Interviewer: The target is Tripartite motif containing 2, from Boreoeutheria.

Target sequence: SKKKGLSAEEKRTRMMEIFFETKDVFQLKDMEKIAPKEKGITAMSVKDVLQSLVDDGMVDCERIGTSNYYWAFPSKALHVRKRKVEVLESQLSEGNQKYANLQKNIEKAKIGRHETVKQIK

Starting nanobody: QVQLVESGGGLVQAGGSLRLSCAASGSISSSDLVGWYRQAPGKQRELVAAIRRSGLTSYADSVKGRFTISRDNAKNTVYLQMNSLKPGDTAVYYCNLIRLGGIPPEHYWGQGTQVTVSS

The predicted pose of the binder on its target:
């Protein structure tokens, strides 16, 4: 029988399981052997899936010698997500402040124009 | 702070064997990567073999099938069994420990041990 492959998001989730279950560090070629065997992720897709997790900050990568090594520890992954949320919240707060200040400036300008019109006319 | 001491190097004939040892002064944790590197004259240092606490190993293609890395967690020691040695394996061999974590990974190196393979 034929079985269709996993979706991109299913592959990402299952790869994270490998990292969290083993709490270990891997080279790409290690993951290309482990991921198909343990989680059904085709070897051809491992590089792209792994890179997407690195790009999203869910997996860390460092060049060690001439090879890249990859790892993800649960506490560190959570910390990275928290920091991203904190940055986004700060940016939203700054935007809200700028908007509120602009509204105050517009209201102040309207009041000044009304005052000027009354005194002249 | 971790100190690493390599031993077991020497002169050996082609086809022979050597066993390198790397003793660590501190505990080796599950988040550490421990490995052997080598550097021949005029070449860049290259990773030869690495092992994790889980026992998962990695090897450079040039040594696969001939070298075996292993560790004894109770002794905080990592070994490199080198069989079927070739003149091209001649190099200074270094033990390396990398502590992974939320801080930039910390690298610790031993002083190296010379391996010379005569033809």
């Amino acid at each position: 029988s034929k079985k269709k492959g996993l979706s991109a998001e299913e592959k990402r989730t299952r790869m994270m399981e490998i990292f969290f279950e083993t709490k270990d560090v891997f080279q790409l070629k290690d993951m290309e052997k482990i991921a198909p065997k343990e989680k059904g992720i085709t070897a051809m897709s491992v590089k792209d899936v792994l890179q997407s997790l690195v790009d999203d900050g869910m997996v860390d990568c460092e060049r060690i010698g001439t090879s890249n090594y990859y790892w993800a520890f649960p506490s560190k992954a959570l910390h990275v997500r928290k920091r991203k949320v904190e940055v986004l919240e700060s940016q939203l707060s700054e935007g809200n402040q700028k908007y509120a200040n602009l509204q105050k400036n517009i209201e102040k300008a309207k009041i000044g124009r009304h005052e000027t019109v009354k005194q002249i006319k | 702070q971790v100190q690493l001491v390599e031993s077991g190097g020497g002169l050996v004939q082609a086809g022979g064997s050597l066993r390198l040892s790397c003793a660590a002064s501190g505990s080796i944790s599950s988040s550490d990567l421990v490995g052997w590197y080598r550097q021949a004259p005029g070449k860049q240092r290259e990773l030869v073999a690495a092992i994790r606490r889980s026992g998962l190993t990695s090897y450079a293609d040039s040594v696969k099938g001939r070298f075996t890395i292993s560790r004894d967690n109770a002794k905080n020691t990592v070994y490199l069994q080198m069989n079927s040695l070739k003149p091209g394996d001649t190099a200074v061999y270094y033990c390396n420990l990398i502590r992974l974590g939320g801080i930039p990974p910390e690298h610790y190196w031993g002083q190296g041990t010379q391996v010379t393979v005569s033809s």

All structures and binding effects here are predicted by computer rather than measured.

Interviewer: Numbering sequentially along each chain, what do the binder mutations R52T in CDR2 and G101V in CDR3 do?

Designer: The starting nanobody has no reliable placement, so neither old residue has known partners. Computed binding goes up, making this variant the incumbent. Thr52 rests on the target's Val25, and Val101 on its Phe73 and His79. Added nonpolar contact may help settle the binder.

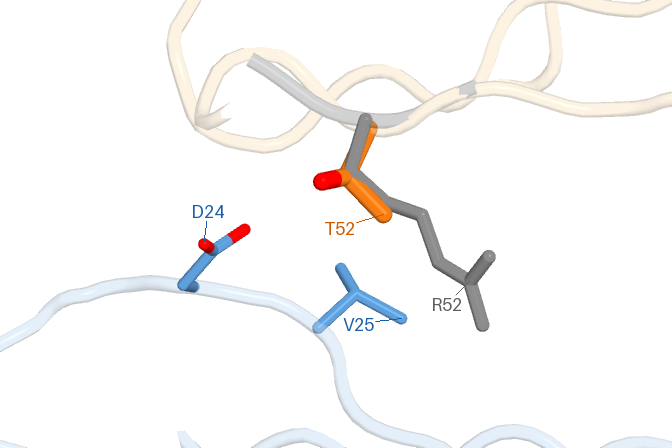
R52T near target Asp24 and Val25, with the old side chain gray, the new one orange and target residues blue. Dashes in these pictures mark polar contacts in a single prediction; a bond that most other predictions lack is treated as absent in the text.

Interviewer: What about D32L, I98F and H107E? Asp32, in CDR1, has no regular partner, while in CDR3 Ile98 touches target Ile64 and His107 grazes target Glu62.

Designer: The variant scores below the incumbent, and its placement becomes uncertain. Glu107 might repel Glu62, though no mutation is tested alone.

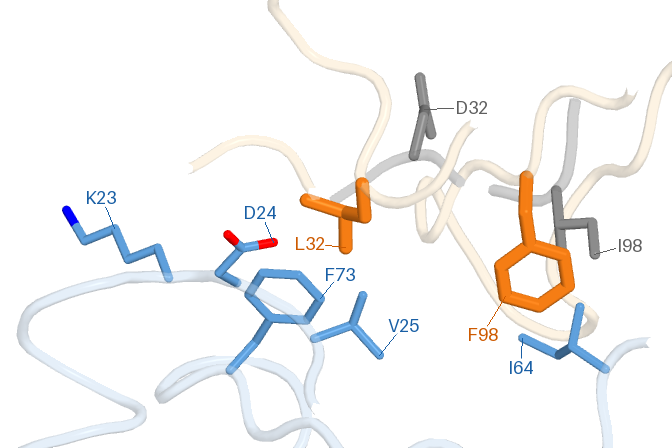
D32L and I98F near target Val25, Ile64 and Phe73.

Interviewer: And L56Y with S58G, in CDR2? Leu56 lies against target Phe26 and Asp30, and Ser58 hydrogen-bonds to target Tyr69.

Designer: Predicted binding is much weaker, with no dependable binding mode. Glycine cannot replace that side-chain bond, and tyrosine may fit poorly in leucine's space.

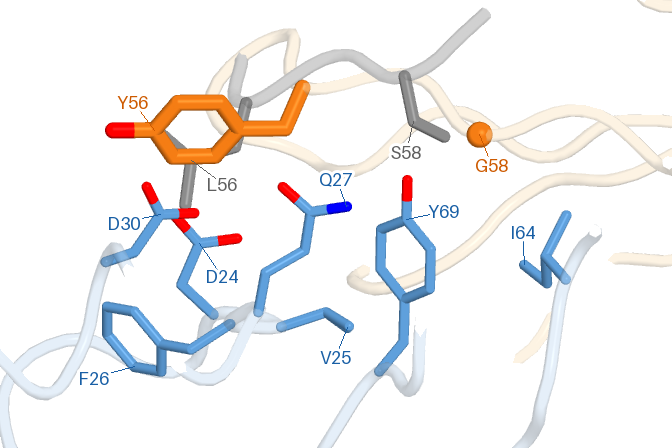
L56Y and S58G near target Phe26, Asp30 and Tyr69.

Interviewer: Suppose S58V comes with P105T, where CDR3's Pro105 sits against target Trp71 and Ser58 bonds to Tyr69?

Designer: That is computed to be strongly unfavorable, leaving the docking unresolved. Position 58 may need a polar group, and losing proline could loosen CDR3.

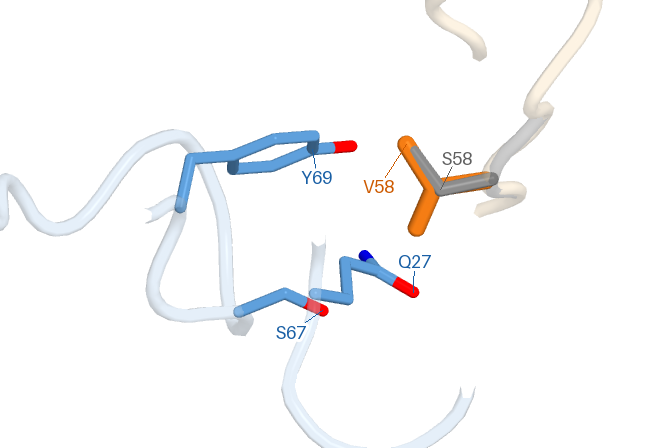
S58V near target Gln27, Ser67 and Tyr69.

Interviewer: How about S31I and L56V? CDR1's Ser31 touches target Phe73, and Leu56 covers Phe26 and Asp30.

Designer: Computed binding goes down, and no clear arrangement emerges. Valine may be too short to reach leucine's partners, although the paired mutation clouds that reading.

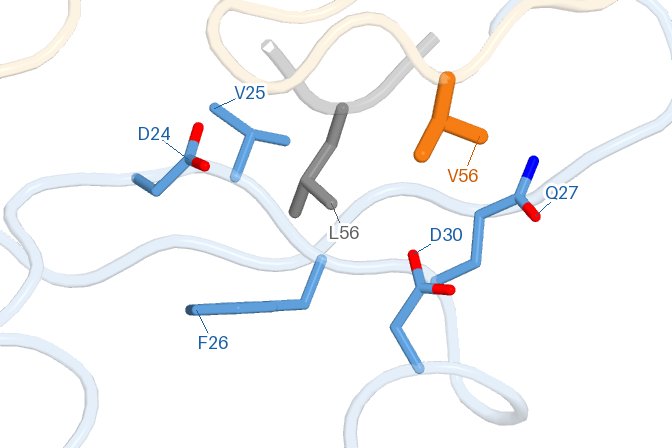
L56V near target Phe26 and Asp30.

Interviewer: What happens with D32L, R99M and V101I? Asp32 and CDR3's Arg99 lack stable partners, while Val101 meets target Phe73 and His79.

Designer: Together they are expected to help, and all three carry forward. The binder shifts: Leu32 reaches target Trp71, Leu33 reaches Val25, and Arg53 lies along Lys23, hydrogen-bonding to its backbone. Met99 and Ile101 have no lasting contacts. Binder Ser31 leaves Phe73, and Leu100 loses Val25 and a backbone bond to Trp71. The gain may come from the new seating as a whole.

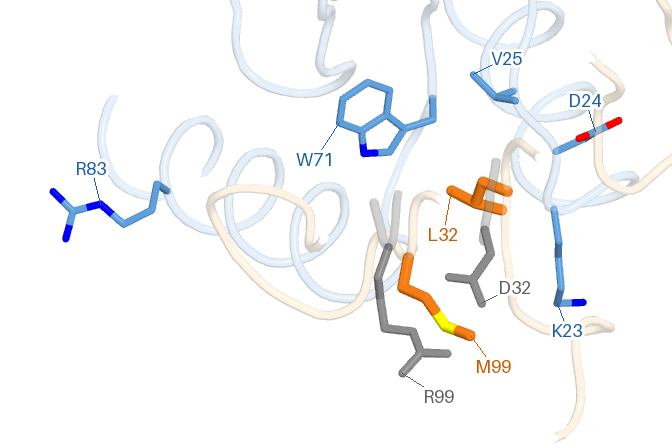
D32L and R99M near target Lys23, Val25 and Trp71.

Interviewer: Take T52V, R53K and S54I. All three old CDR2 residues hydrogen-bond to target Asp24, with Thr52 also touching Val25 and Arg53 bonding to Lys23.

Designer: This scores far below the incumbent and cannot be placed reliably. Valine keeps threonine's shape without its hydroxyl, so a weakened network around Asp24 is one plausible cause.

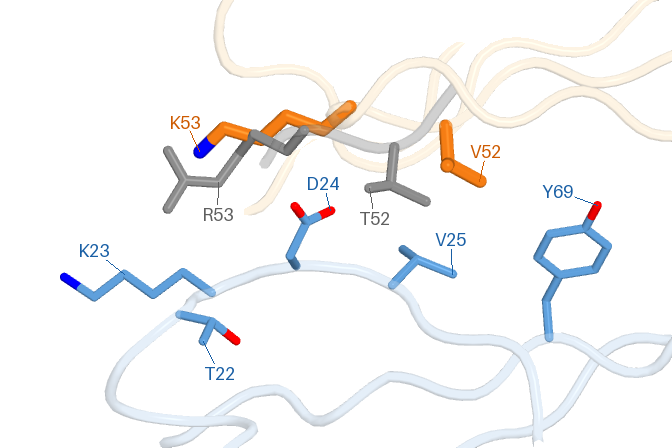
T52V and R53K near target Lys23, Asp24 and Val25.

Interviewer: And R53H with L100G? Arg53 holds target Lys23 and Asp24, and CDR3's Leu100 leans on target Phe73.

Designer: Predicted binding is far weaker, with the binder's position in doubt. Histidine lacks arginine's reach and glycine removes a hydrophobic side chain, so two attachment points may suffer together.

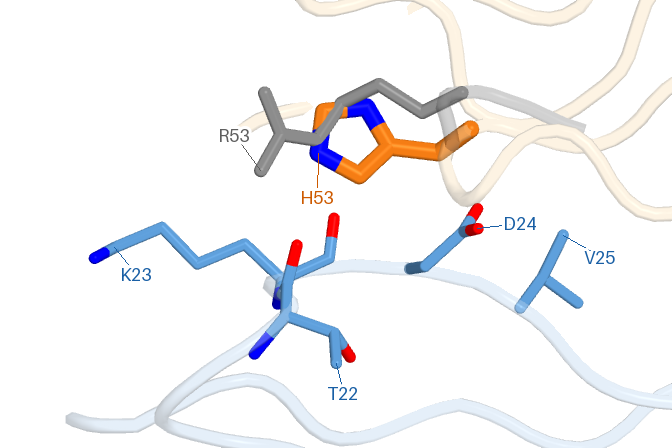
R53H near target Lys23 and Asp24.

Interviewer: What if R53H is instead paired with I103W, where CDR3's Ile103 only brushes target Lys76?

Designer: The pair is expected to hurt. Trp103 contacts target Phe73 and Lys76, but His53 keeps only the backbone bond to Asp24, and binder Leu33 loses Val25. The added ring apparently cannot offset those losses.

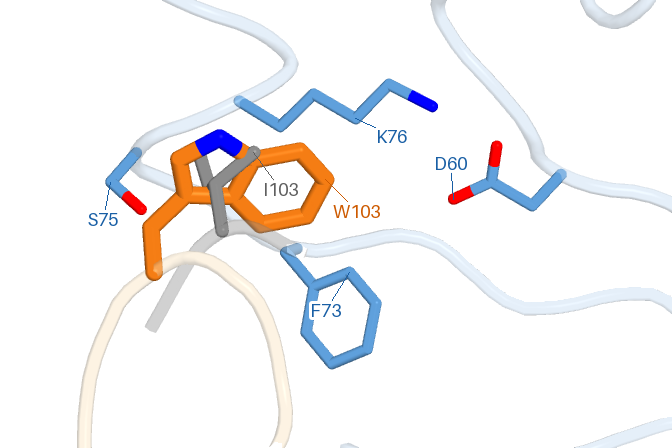
I103W near target Phe73 and Lys76.

Interviewer: How do L33F and I98Y fare? CDR1's Leu33 nestles among target Val25, Ile64 and Tyr69, and Ile98 skims Ile64.

Designer: Computed binding goes down sharply, and the complex has no settled geometry. Phenylalanine may crowd a site that leucine already fills, or tyrosine's hydroxyl may be awkward to bury.

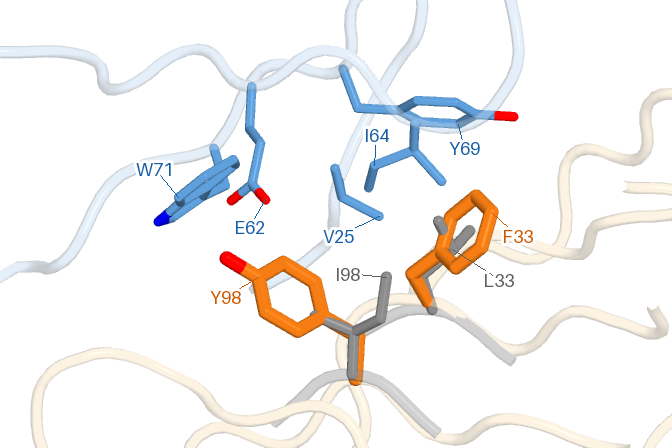
L33F and I98Y near target Val25, Ile64 and Tyr69.

Interviewer: Consider S31I, G55A and I98F. Ser31 and CDR2's Gly55 have no consistent partners here, and Ile98 just reaches target Ile64.

Designer: The variant scores above the incumbent and replaces it. Phe98 spans target Glu62, Ile64 and Trp71, while binder His107 gains a hydrogen bond to Glu62 and contact with Ile64. Leu32 loses Trp71, and Ile31 and Ala55 stay unengaged. The ring probably covers the target's strands better, though it is not isolated. Both I98F and S31I appeared in earlier losing variants, so context matters.

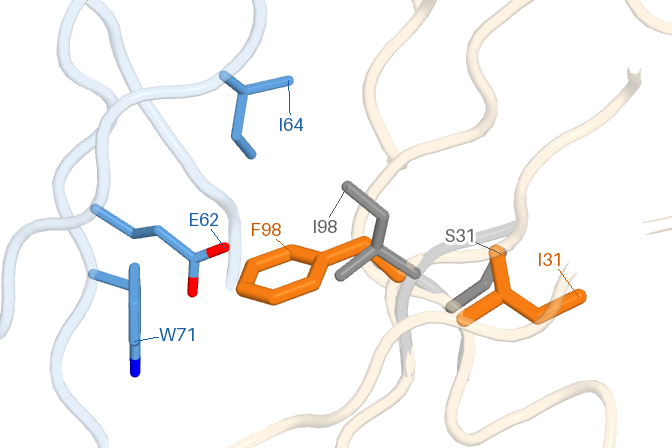
I98F and S31I, with target Glu62, Ile64 and Trp71.

Interviewer: What of L33D, T52M and R53N? Leu33 touches target Val25, Ile64 and Tyr69, Thr52 bonds to Asp24, and Arg53 bonds to Lys23 and Asp24.

Designer: They are computed to be highly unfavorable, with no trustworthy docking. Burying aspartate in a hydrophobic patch is likely costly, and methionine cannot reproduce threonine's hydrogen bond.

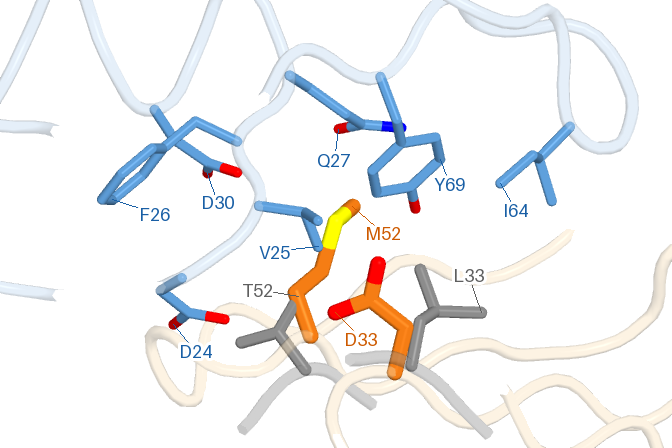
L33D and T52M near target Asp24, Val25, Ile64 and Tyr69.

Interviewer: And S58D with I103S? Ser58 still bonds to target Tyr69, and Ile103 has only glancing contact with Lys76.

Designer: Predicted binding is stronger, so both enter the incumbent. Asp58 trades Tyr69 for a hydrogen bond to target Gln27 and a salt bridge with Lys29, while Ser103 has no regular partner. Charge pairing is the likely benefit, something neither glycine nor valine offers at 58.

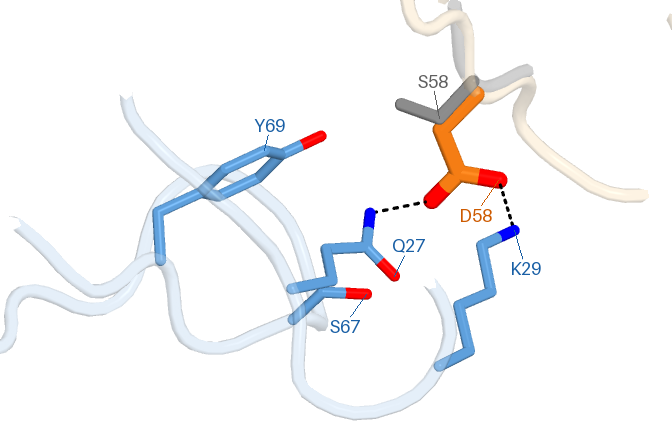
S58D near target Gln27, Lys29 and Tyr69.

Interviewer: What do A50M and S54K do in CDR2? Ala50 lightly touches target Tyr69, and Ser54 bonds to Asp24 through backbone and side chain.

Designer: Computed binding goes down steeply. Met50 reaches target Ile64, and Lys54 lies against Asp24, keeping only the backbone bond. Binder Leu33 and His107 lose Ile64, and Thr52 loses Val25. Methionine may be wedging its neighbors away.

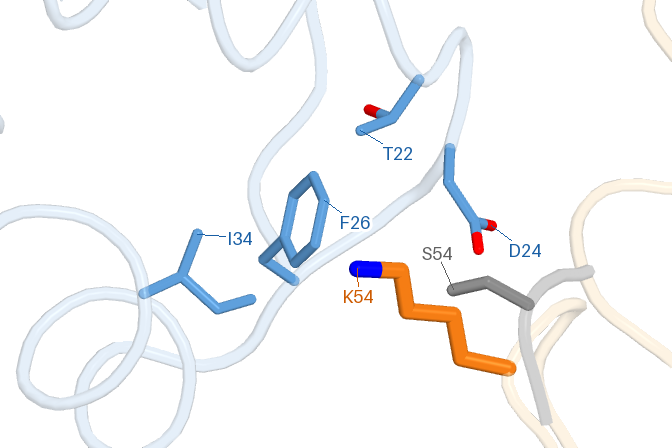
S54K near target Thr22 and Asp24.

Interviewer: How about P105W and H107N? Pro105 rests on target Trp71, and His107 bonds to Glu62 and touches Ile64.

Designer: These are expected to hurt considerably. Trp105 contacts both Glu62 and Trp71, but Asn107 disengages and binder Phe98 loses Glu62. The larger ring seems a poor exchange for the existing CDR3 arrangement.

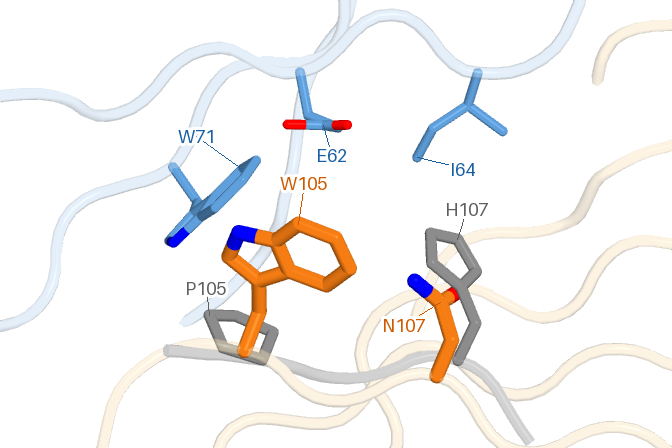
P105W and H107N near target Glu62, Ile64 and Trp71.

Interviewer: Take R53Y, S54Y and F98V. Arg53 and Ser54 hold the target's Lys23–Asp24 stretch, and Phe98 covers Glu62, Ile64 and Trp71.

Designer: The result scores well below the incumbent, with no convincing placement. Two tyrosines may crowd that stretch, while valine likely leaves a gap over the strands.

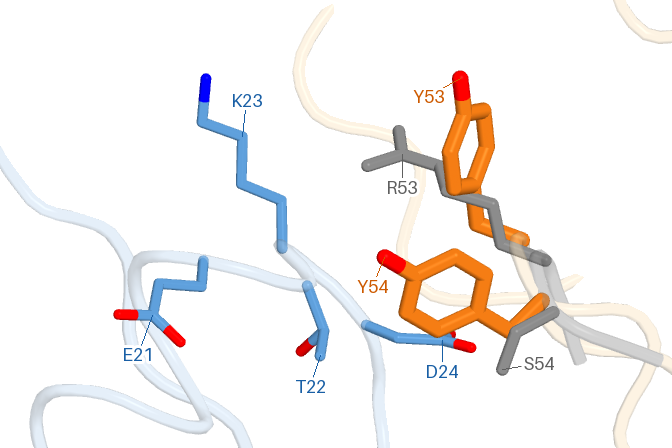
R53Y and S54Y near target Thr22, Lys23 and Asp24.

Interviewer: And L32V with S54L? Leu32 now touches target Val25 and Phe73, and Ser54 has its two bonds to Asp24.

Designer: This is computed to be favorable and becomes the incumbent. Val32 keeps Val25, while Leu54 retains the backbone bond and lies against target Thr22 and Asp24. Binder Asp58 adds a hydrogen bond to Ser67 and Leu100 reaches Trp71, though His107 loses Ile64. Serine's hydroxyl thus appears dispensable. Isoleucine at 54 was in a losing variant, so leucine's shape or the accompanying mutations may matter.

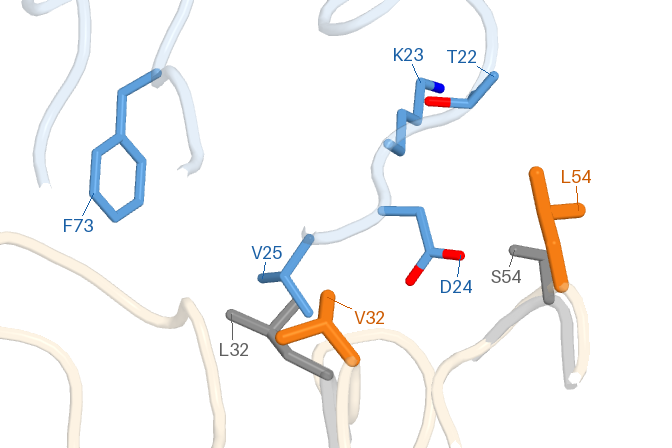
L32V and S54L near target Thr22, Asp24 and Val25.

Interviewer: What about V32W and L54R, with Val32 on target Val25 and Leu54 on Thr22 and Asp24?

Designer: Predicted binding is much weaker. Trp32 spreads over target Lys23, Asp24, Val25, Trp71 and Phe73. Arg54 forms salt bridges with Asp24 and Asp30, bonds to Val25's backbone and touches Phe26. Yet binder Leu33 loses Val25, and Thr52 loses both Asp24 and Val25. The large newcomers appear to displace contacts more valuable than their own.

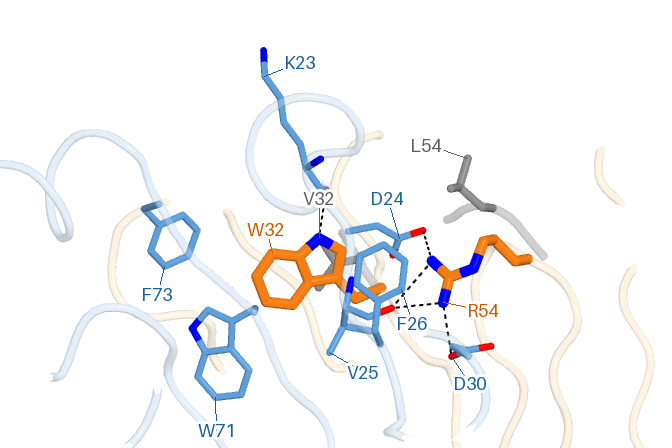
V32W and L54R near target Asp24, Val25, Asp30 and Trp71.

Interviewer: And V32G, T52S and L54D? Val32 and Thr52 touch target Val25, Thr52 and Leu54 bond to Asp24, and Leu54 also meets Thr22.

Designer: Computed binding goes down markedly, and the binding mode is unclear. Glycine and serine remove carbon that covered Val25, and Asp54 may repel target Asp24.

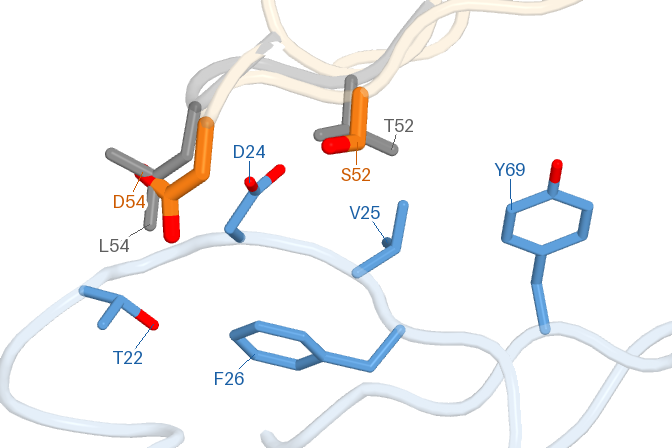
T52S and L54D near target Thr22, Asp24 and Val25.

Interviewer: Which design is best overall?

Designer: The incumbent formed by L32V and S54L. It scores far above the start, with moderate confidence in its predicted interface. Relative to the start it carries S31I, D32V, R52T, S54L, G55A, S58D, I98F, R99M, G101I and I103S.

Final nanobody: QVQLVESGGGLVQAGGSLRLSCAASGSISSIVLVGWYRQAPGKQRELVAAITRLALTDYADSVKGRFTISRDNAKNTVYLQMNSLKPGDTAVYYCNLFMLIGSPPEHYWGQGTQVTVSS

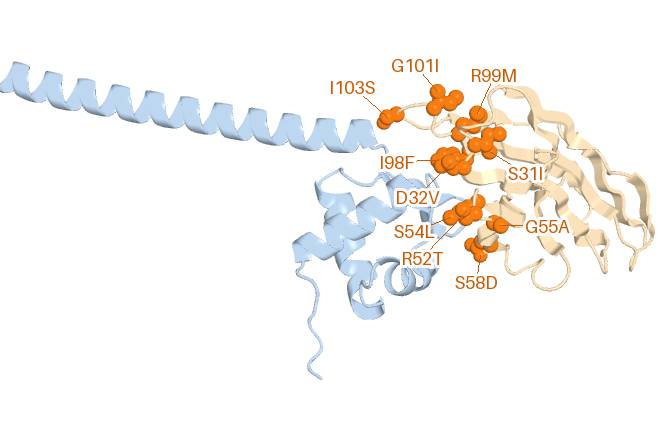
The final complex, with the target pale blue, the binder pale orange and side chains that differ from the start as orange spheres.

Interviewer: What does this target want from a binder?

Designer: The predictions favor fitted hydrophobic cover over target Val25, Ile64, Tyr69, Trp71 and Phe73. The binder supplies it with Val32, Leu33, Phe98, Leu100 and Pro105, while framework Leu47 meets Ile64 and Gly65.

Along the target's Thr22–Asp30 stretch, they favor threonine at binder position 52 for both hydroxyl and methyl, arginine at 53 to reach Lys23's backbone, leucines at 54 and 56, and aspartate at 58 opposite Lys29. Histidine at 107 provides a hydrogen bond to target Glu62.

They disfavor variants with added bulk at 33, 50 or 105, tryptophan at 32, charge at 33 or 54, or replacements for Thr52 and Arg53. Because mutations always came in groups, these individual preferences remain inferences. The recurring warning is to avoid new contacts that come at the expense of those around target Asp24, Val25 and Ile64.